A protein surface that mixes oily side chains with charged ones sets a binder a double problem: it has to cover the greasy atoms without cutting the charges off from water or a polar partner. The site here, on a PIN domain-containing protein from Pseudomonadota, is such a surface. All structures and binding outcomes below are computer predictions, not measurements.

Target: MSAILLDTSYLISLADPARAHHQAAVSYLREALKRGVPLYLSAIAASEFQVKQAVTDLPLRNFEVLPFNIDHAMTAGLLMRDLQRDSGDDRSAVKDDIKLIAQAICESLTHILTEDAQTLVKYLRRLNDAGSSVVKPILLADGFDSAWFENGQRGLLGD

Starting 77-residue minibinder: MKKFKFKNIDGEEVEFEVPENSSLEYIFEITVVDKNGKIKKYEGEASSAAALMLALMDDIVEVEVKAFDKDGKEVKN

A model of the two together, with the target as the first chain:
């Protein structure tokens, strides 16, 4: 595990103690800091978070802020061109998920930390199956699992 | 910048500064276990940003965050 990209649903769970997975979000943050694993805050995820809650409610000093640059944009466009979107998925949401995945690919980030974003996980899996990505999703809905920090994979005992 | 304080039963106090646009949202109970295994329980009215700063302090190995509304009801988890 070299670095983790944070999606919007993770940030919401981290910033709101009323969220069901708040404690898991805190535990992942603490473990990443303990292990020296960089945490990347995408400018895309920050803009989505800001719609409902001030970005300054996040522990920003602990994050590497990741702007959306031209290399990210080119990669996202190529991924979208080849992606077959399911008709039931929101077009705008899929585009934002693909931009986050493109950022992770371009910056060689190994993992994306999310609550349970089934759309993000679905399209990430399709890109992995097509050989376009090796980025792995970490789901808060599965609970905190320190095995991710040991070998970059979910624990064998709990699965 | 706003300042928020948390105090434990032993009278120990910790203080955190957060950006000005943070607001008071909850009454927090934050239980920590330090590197020596000592359990400390901090309480205070604060924003979630300040509660996270406490939860990220050096020298703690475990943390549990609980939040309560103005009526003393624990917010949903």
């Amino acid at each position: 595990m070299s670095a983790i990209l944070l999606d919007t649903s993770y940030l919401i769970s981290l910033a709101d103690p009323a969220r069901a997975h708040h404690q898991a979000a805190v535990s992942y943050l603490r473990e990443a800091l303990k292990r020296g694993v960089p945490l990347y805050l995408s400018a895309i995820a920050a803009s989505e978070f800001q719609v409902k809650q001030a970005v300054t409610d996040l522990p920003l000093r602990n994050f590497e802020v990741l702007p959306f640059n031209i290399d990210h944009a080119m990669t996202a466009g190529l991924l979208m061109r080849d992606l077959q979107r399911d008709s039931g998925d929101d077009r705008s949401a899929v585009k934002d998920d693909i931009k986050l995945i493109a950022q992770a690919i371009c910056e060689s980030l190994t993992h994306i930390l999310t609550e349970d974003a089934q759309t993000l996980v679905k399209y990430l899996r399709r890109l992995n199956d097509a050989g376009s990505s090796v980025v792995k999703p970490i789901l808060l809905a599965d609970g905190f699992d320190s095995a991710w920090f040991e070998n970059g994979q979910r624990g064998l005992l709990g699965d | 910048m706003k300042k928020f304080k948390f105090k434990n039963i032993d009278g120990e106090e910790v203080e955190f500064e957060v950006p000005e646009n943070s607001s008071l949202e909850y009454i927090f109970e934050i239980t920590v276990v330090d590197k020596n295994g000592k359990i400390k329980k901090y309480e205070g009215e604060a924003s979630s940003a300040a509660a996270l700063m406490l939860a990220l302090m050096d020298d703690i190995v475990e943390v549990e965050v609980k939040a309560f509304d103005k009526d003393g009801k624990e917010v949903k988890n």

Each design is made from the reference, the best sequence so far, and compared with it. Residues belong to the binder unless marked as the target's.

## Design 1: Asn77→Phe

Q: The terminal Asn77 only grazes target Ala18, Arg19 and Ala20. What does Asn77→Phe do to binding?

A: It greatly weakens predicted binding. No reliable complex emerges, so contacts cannot explain the loss, though a bulky ring may suit this loop poorly.

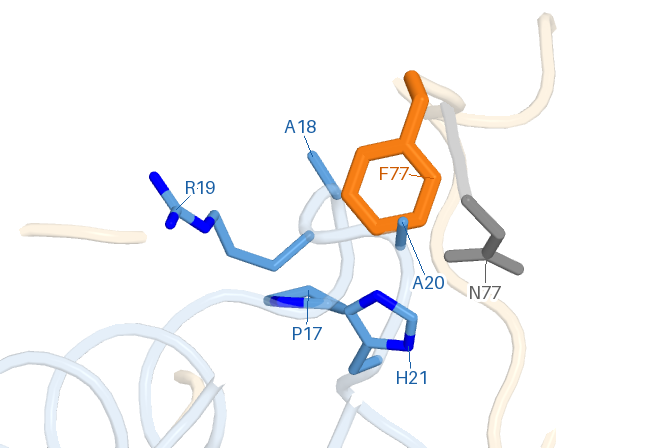
Asn77→Phe laid onto the reference pose, with the old side chain gray, the new one orange and target Pro17 to His21 blue. The close-ups each come from a single predicted structure, whose polar contacts are dashed; the text counts only contacts that most of the models share.

## Design 2: Tyr26→Asn and Leu56→Ala

Q: Strand residue Tyr26 hydrogen-bonds to target Asp16 and rests on target Pro17, while helical Leu56 meets target Leu29 and Pro59. Could Tyr26→Asn with Leu56→Ala weaken the interaction?

A: Yes, it likely weakens it greatly, leaving no trustworthy pose. Both edits remove hydrophobic surface, but their effects cannot be separated.

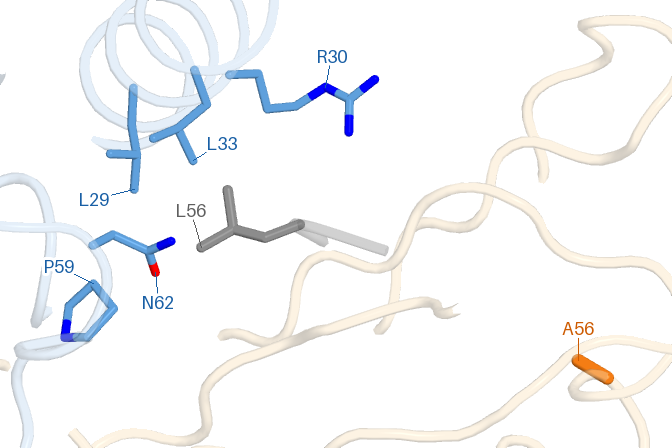
Leu56→Ala laid onto the reference pose, near target Leu29, Leu33 and Pro59.

## Design 3: Leu52→Tyr and Lys76→Arg

Q: Helical Leu52 sits against target Leu14 and Pro59, and Lys76 in the tail skims target Pro17 to Ala20. Which way do Leu52→Tyr and Lys76→Arg shift affinity?

A: Steeply downward, by prediction, with no convincing complex. Tyrosine may be too large or polar for leucine's niche, although arginine could contribute.

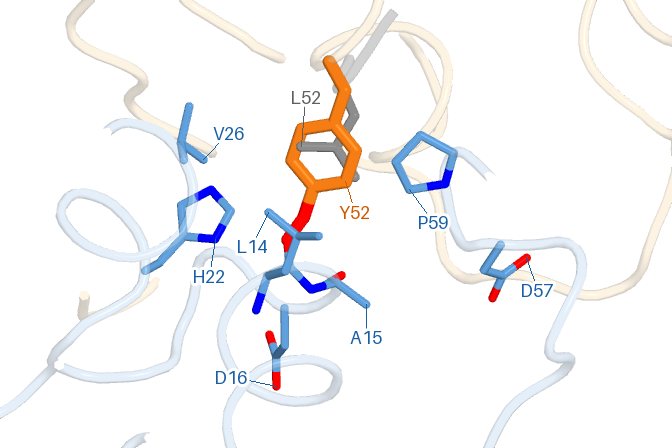
Leu52→Tyr near target Leu14, Val26 and Pro59.

## Design 4: Ser48→Tyr

Q: Ser48, on the helix, hydrogen-bonds to the backbone of target Ala15 and touches target Pro17. What does Ser48→Tyr do to binding?

A: Predicted binding becomes far weaker, and the pose is uncertain. A ring probably cannot fit where serine tucks against the target's backbone.

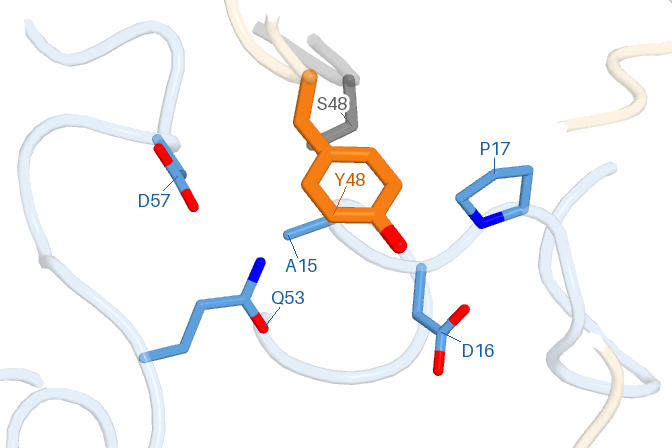
Ser48→Tyr near target Ala15, Pro17 and Asp57.

## Design 5: Phe28→Tyr and Ile60→Val

Q: Strand residue Phe28 rests on target Pro17. Loop residue Ile60 holds target Arg30 through packing and a backbone hydrogen bond. Could Phe28→Tyr with Ile60→Val weaken the interaction?

A: Unlikely; the pair is predicted to strengthen it, and both edits enter the reference. Each position keeps its contacts, and Ser23 gains a hydrogen bond to target Asp57. Neither edit can be credited alone.

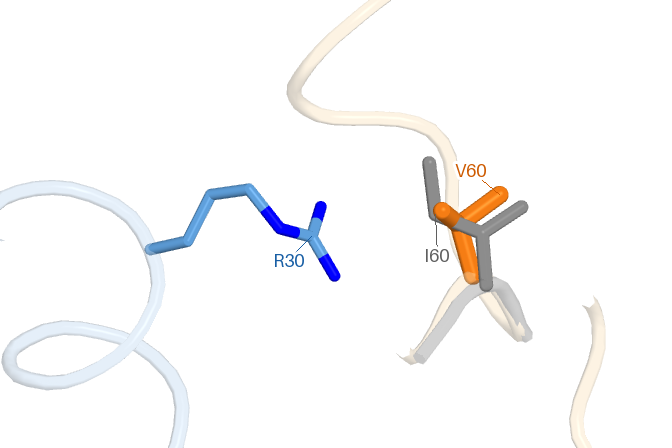
Ile60→Val beside target Arg30.

## Design 6: Leu52→Val and Leu56→Val

Q: Leu52 contacts target Leu14 and Pro59, and Leu56 now lies against target Leu29, Arg30 and Leu33. Which way do Leu52→Val and Leu56→Val shift affinity?

A: Downward; predicted affinity drops. The valines keep those partners, but Ala55 and Val60 lose their backbone hydrogen bonds to target Arg30, while Met53 picks up target Pro59 and Arg61. Shorter side chains may make the helix settle differently.

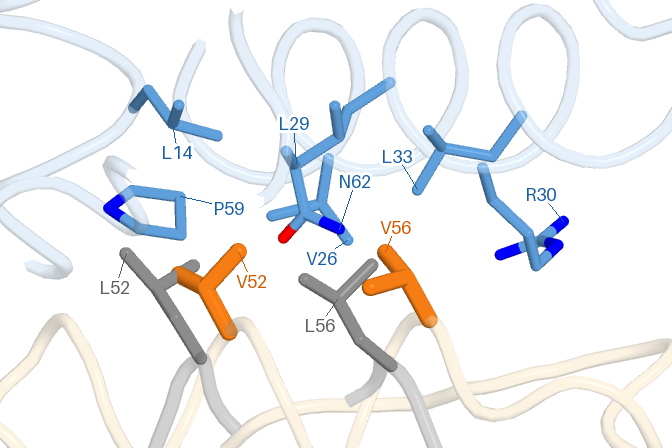
Leu52→Val and Leu56→Val near target Leu14, Leu29, Arg30 and Pro59.

## Design 7: Ala49→Leu

Q: Helical Ala49 touches target Asp57. What does Ala49→Leu do to binding?

A: It strengthens predicted binding and joins the reference. Leucine keeps target Asp57 and also reaches target Pro59, plausibly burying more nonpolar surface, although Pro19 loses touch with target Thr56.

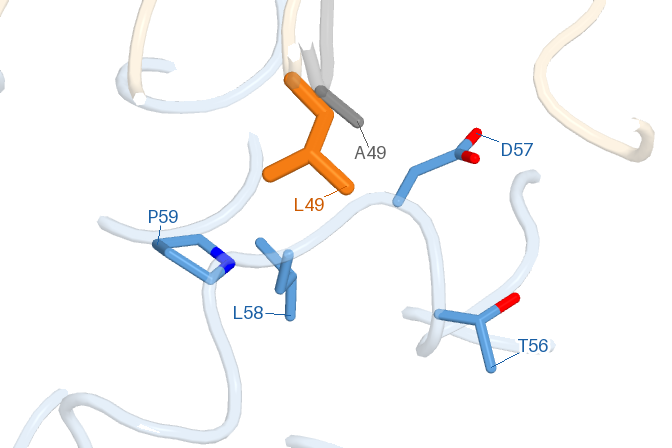
Ala49→Leu beside target Thr56 to Pro59.

## Design 8: Ala55→Gly

Q: The backbone of helical Ala55 hydrogen-bonds to target Arg30. Could Ala55→Gly weaken the interaction?

A: Yes, it is expected to. The bond survives and Pro19 regains target Thr56, so contacts do not explain the drop. Glycine's flexibility may destabilize the helix.

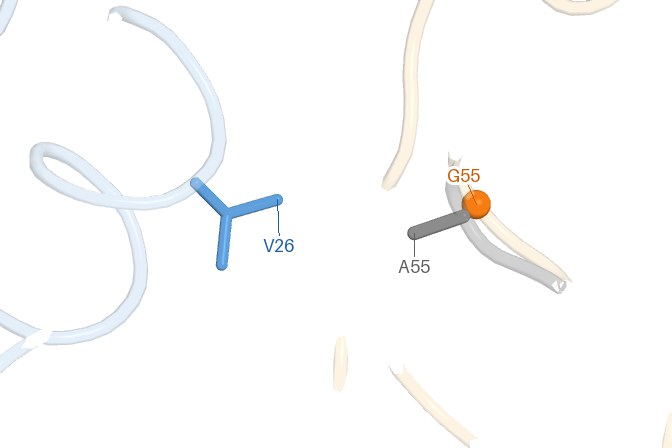
Ala55→Gly near target Val26.

## Design 9: Leu49→Met

Q: Leu49 leans on target Asp57 and Pro59. Which way does Leu49→Met shift affinity?

A: Sharply downward, in the model. Methionine keeps both partners and adds target Leu58, so the contacts offer no clear cause. Its flexible, unbranched chain may cost more to hold in place.

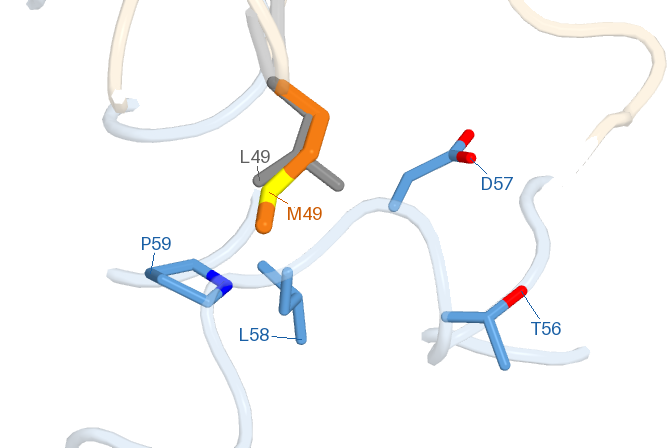
Leu49→Met beside target Thr56 to Pro59.

## Design 10: Leu49→Phe and Ala67→Leu

Q: Leu49 meets target Asp57 and Pro59, while strand residue Ala67 touches target Pro17. What do Leu49→Phe and Ala67→Leu do to binding?

A: They weaken predicted binding severely, and no dependable pose remains. Both add bulk, so crowding at either position is possible.

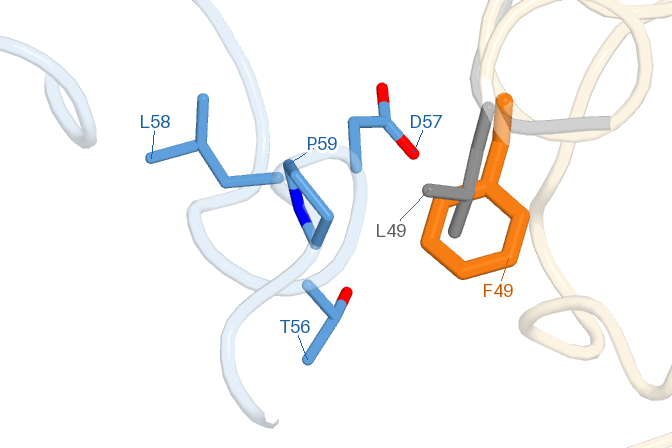
Leu49→Phe beside target Thr56 to Pro59.

## Design 11: Val60→Asp

Q: Val60 hydrogen-bonds to target Arg30 through its backbone. Could Val60→Asp weaken the interaction?

A: Yes, a large loss is predicted, with no credible complex. An acid near arginine does not guarantee a salt bridge. This loop may need a hydrophobic side chain to keep its backbone positioned.

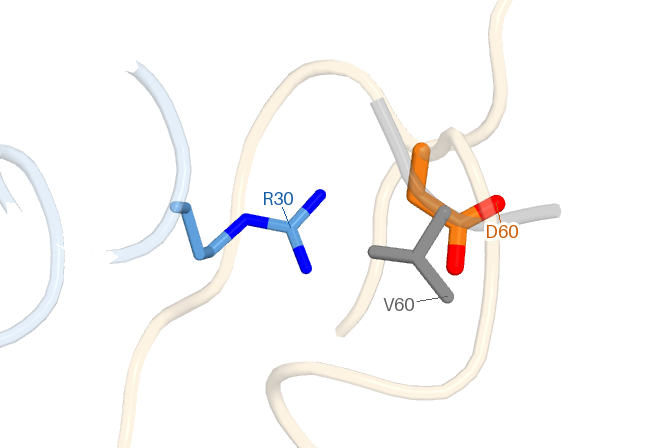
Val60→Asp beside target Arg30.

## Design 12: Leu49→Val

Q: Leu49 rests against target Asp57 and Pro59. Which way does Leu49→Val shift affinity?

A: Neither way; predicted affinity is about the same, and leucine stays. Valine trades target Pro59 for target Leu58, and its backbone hydrogen-bonds to target Asp57, as does that of Ser48. These gains may offset its shorter reach.

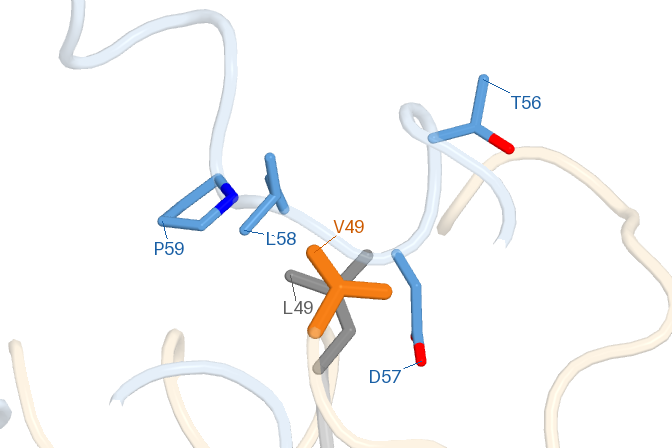
Leu49→Val beside target Thr56 to Pro59.

## Design 13: Val65→Ile

Q: Strand residue Val65 touches target His22 and makes a backbone hydrogen bond to target Gln23. What does Val65→Ile do to binding?

A: It strengthens modelled binding and is carried forward. Isoleucine keeps the bond and shifts its packing to target Val26, which Leu52 now also contacts. The extra carbon probably helps complete a hydrophobic cluster.

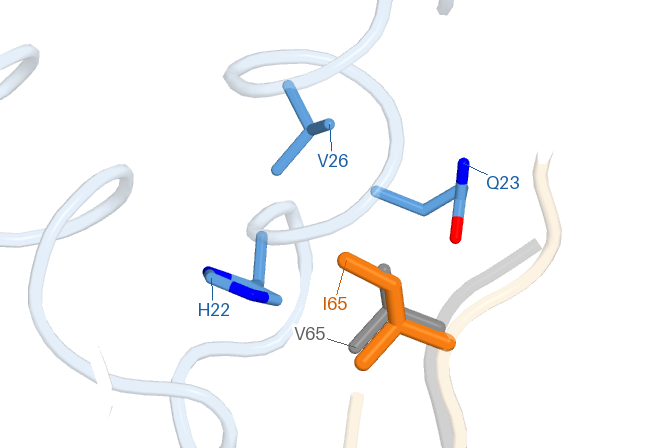
Val65→Ile near target His22, Gln23 and Val26.

## Design 14: Leu24→Lys and Asn77→Ala

Q: Loop residue Leu24 has no lasting contact with the target, and Asn77 just brushes target Ala18 to Ala20. Could Leu24→Lys with Asn77→Ala weaken the interaction?

A: Unlikely; it is predicted to stay similar, and neither edit is kept. Lys24 finds no regular partner. Ala77 makes a backbone-to-backbone hydrogen bond with target Ala18 and touches target Ala20, but contacts at a chain end may be worth little.

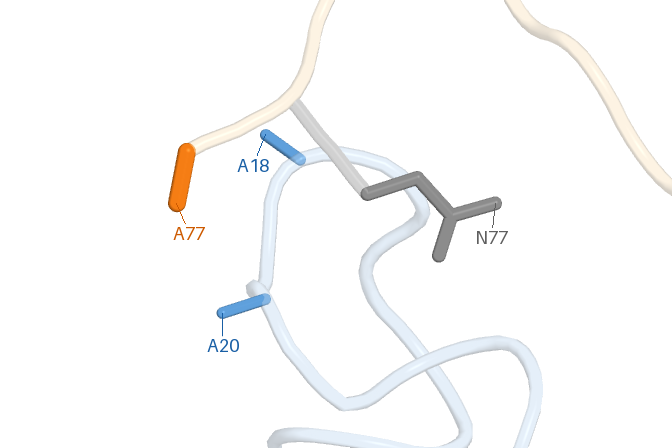
Asn77→Ala near target Ala18 and Ala20, with the old binder laid onto the new pose.

## Design 15: Leu49→Phe

Q: Leu49 still contacts target Asp57 and Pro59. Which way does Leu49→Phe alone shift affinity?

A: Downward; computed affinity falls. The ring keeps both partners, but Asn21 loses its hydrogen bond to target Thr56. The extra bulk may nudge that binder loop aside.

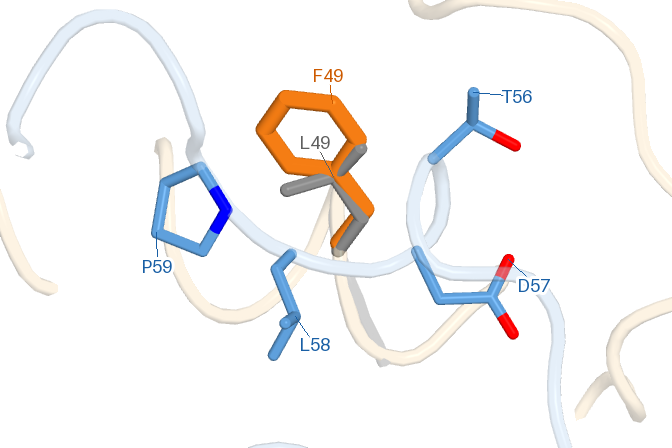
Leu49→Phe beside target Thr56 to Pro59.

## Design 16: Leu52→Ala

Q: Leu52 now nestles among target Leu14, Val26 and Pro59. What does Leu52→Ala do to binding?

A: It greatly weakens predicted binding, and the binder can no longer be placed reliably. A lone methyl group probably leaves this hydrophobic niche unfilled.

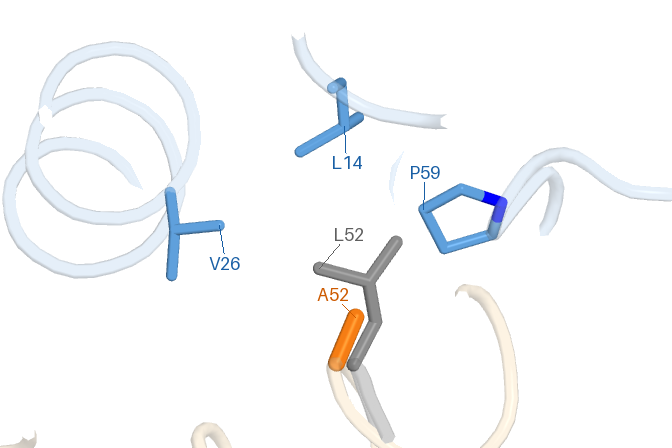
Leu52→Ala near target Leu14, Val26 and Pro59.

## Design 17: Glu62→Gln and Asn77→Asp

Q: Strand residue Glu62 hardly reaches target Arg30, and Asn77 skims target Ala18 to Ala20. Could Glu62→Gln with Asn77→Asp weaken the interaction?

A: Unlikely; predicted binding holds steady, and the reference is unchanged. Gln62 remains marginal, while Asp77 pairs its backbone with that of target Ala18 and touches target Arg19. Charge may matter little at these edges, unless the edits cancel.

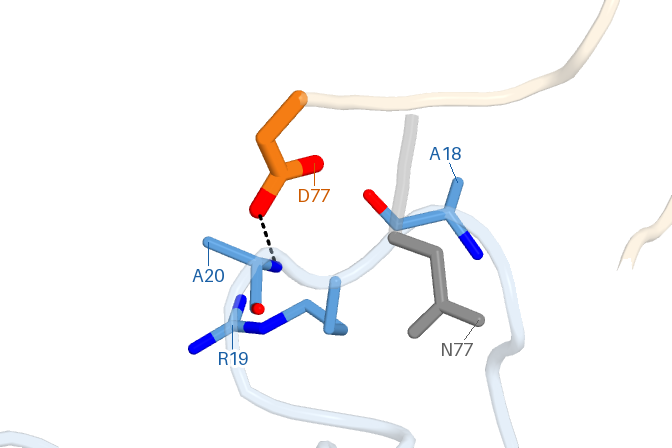
Asn77→Asp near target Ala18 to Ala20, with the old binder laid onto the new pose.

## Design 18: Val63→Ile

Q: Strand residue Val63 makes a backbone hydrogen bond to target Gln23 and lies against target Arg30. Which way does Val63→Ile shift affinity?

A: Downward; affinity is expected to drop. The bond persists and Ser23 gains one to target Asp57, but this position stops packing against target Arg30. Isoleucine may be too long to sit as valine does.

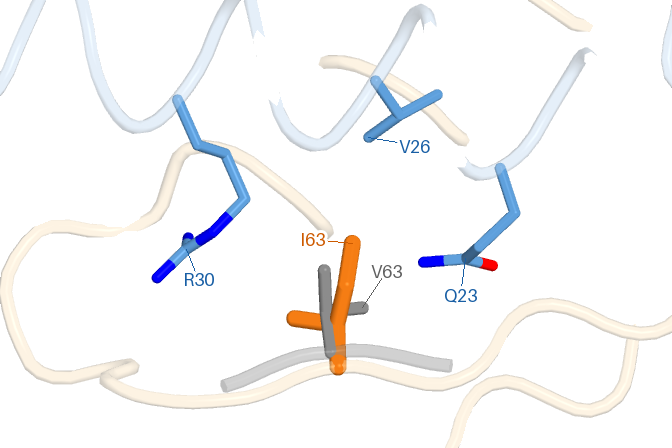
Val63→Ile near target Gln23, Val26 and Arg30.

## What this target wants

Design 13 is the best overall. It carries Phe28→Tyr, Ala49→Leu, Ile60→Val and Val65→Ile, and is predicted to bind far better than the start, with a confidently modelled interface.

Final sequence: MKKFKFKNIDGEEVEFEVPENSSLEYIYEITVVDKNGKIKKYEGEASSLAALMLALMDDVVEVEIKAFDKDGKEVKN

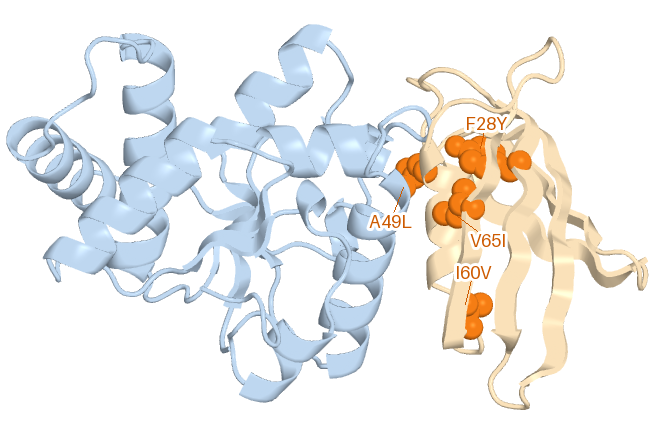
The final complex, with the target pale blue, the binder pale orange and side chains that differ from the start as orange spheres.

The predictions favor branched aliphatic side chains, sized for each position. Leucine suits position 52, against target Leu14, Val26 and Pro59. It also seems to suit 56, against target Leu29, Arg30 and Leu33, though that position is never edited alone. Position 49 does best with leucine or valine, 65 prefers isoleucine to valine, and 63 prefers the reverse.

Around this core, the modelled hydrogen bonds rely largely on backbone: Ala55, Val60 and Val61 engage target Arg30, while Val63 and Ile65 engage target Gln23. The predictions also favor keeping a small serine at 48, and the best design has Tyr26, Tyr28 and Ala67 around target Pro17. They argue against trimming 52 to alanine, aromatic rings at 48, 49 or 77, methionine at 49, glycine at 55 and aspartate at 60.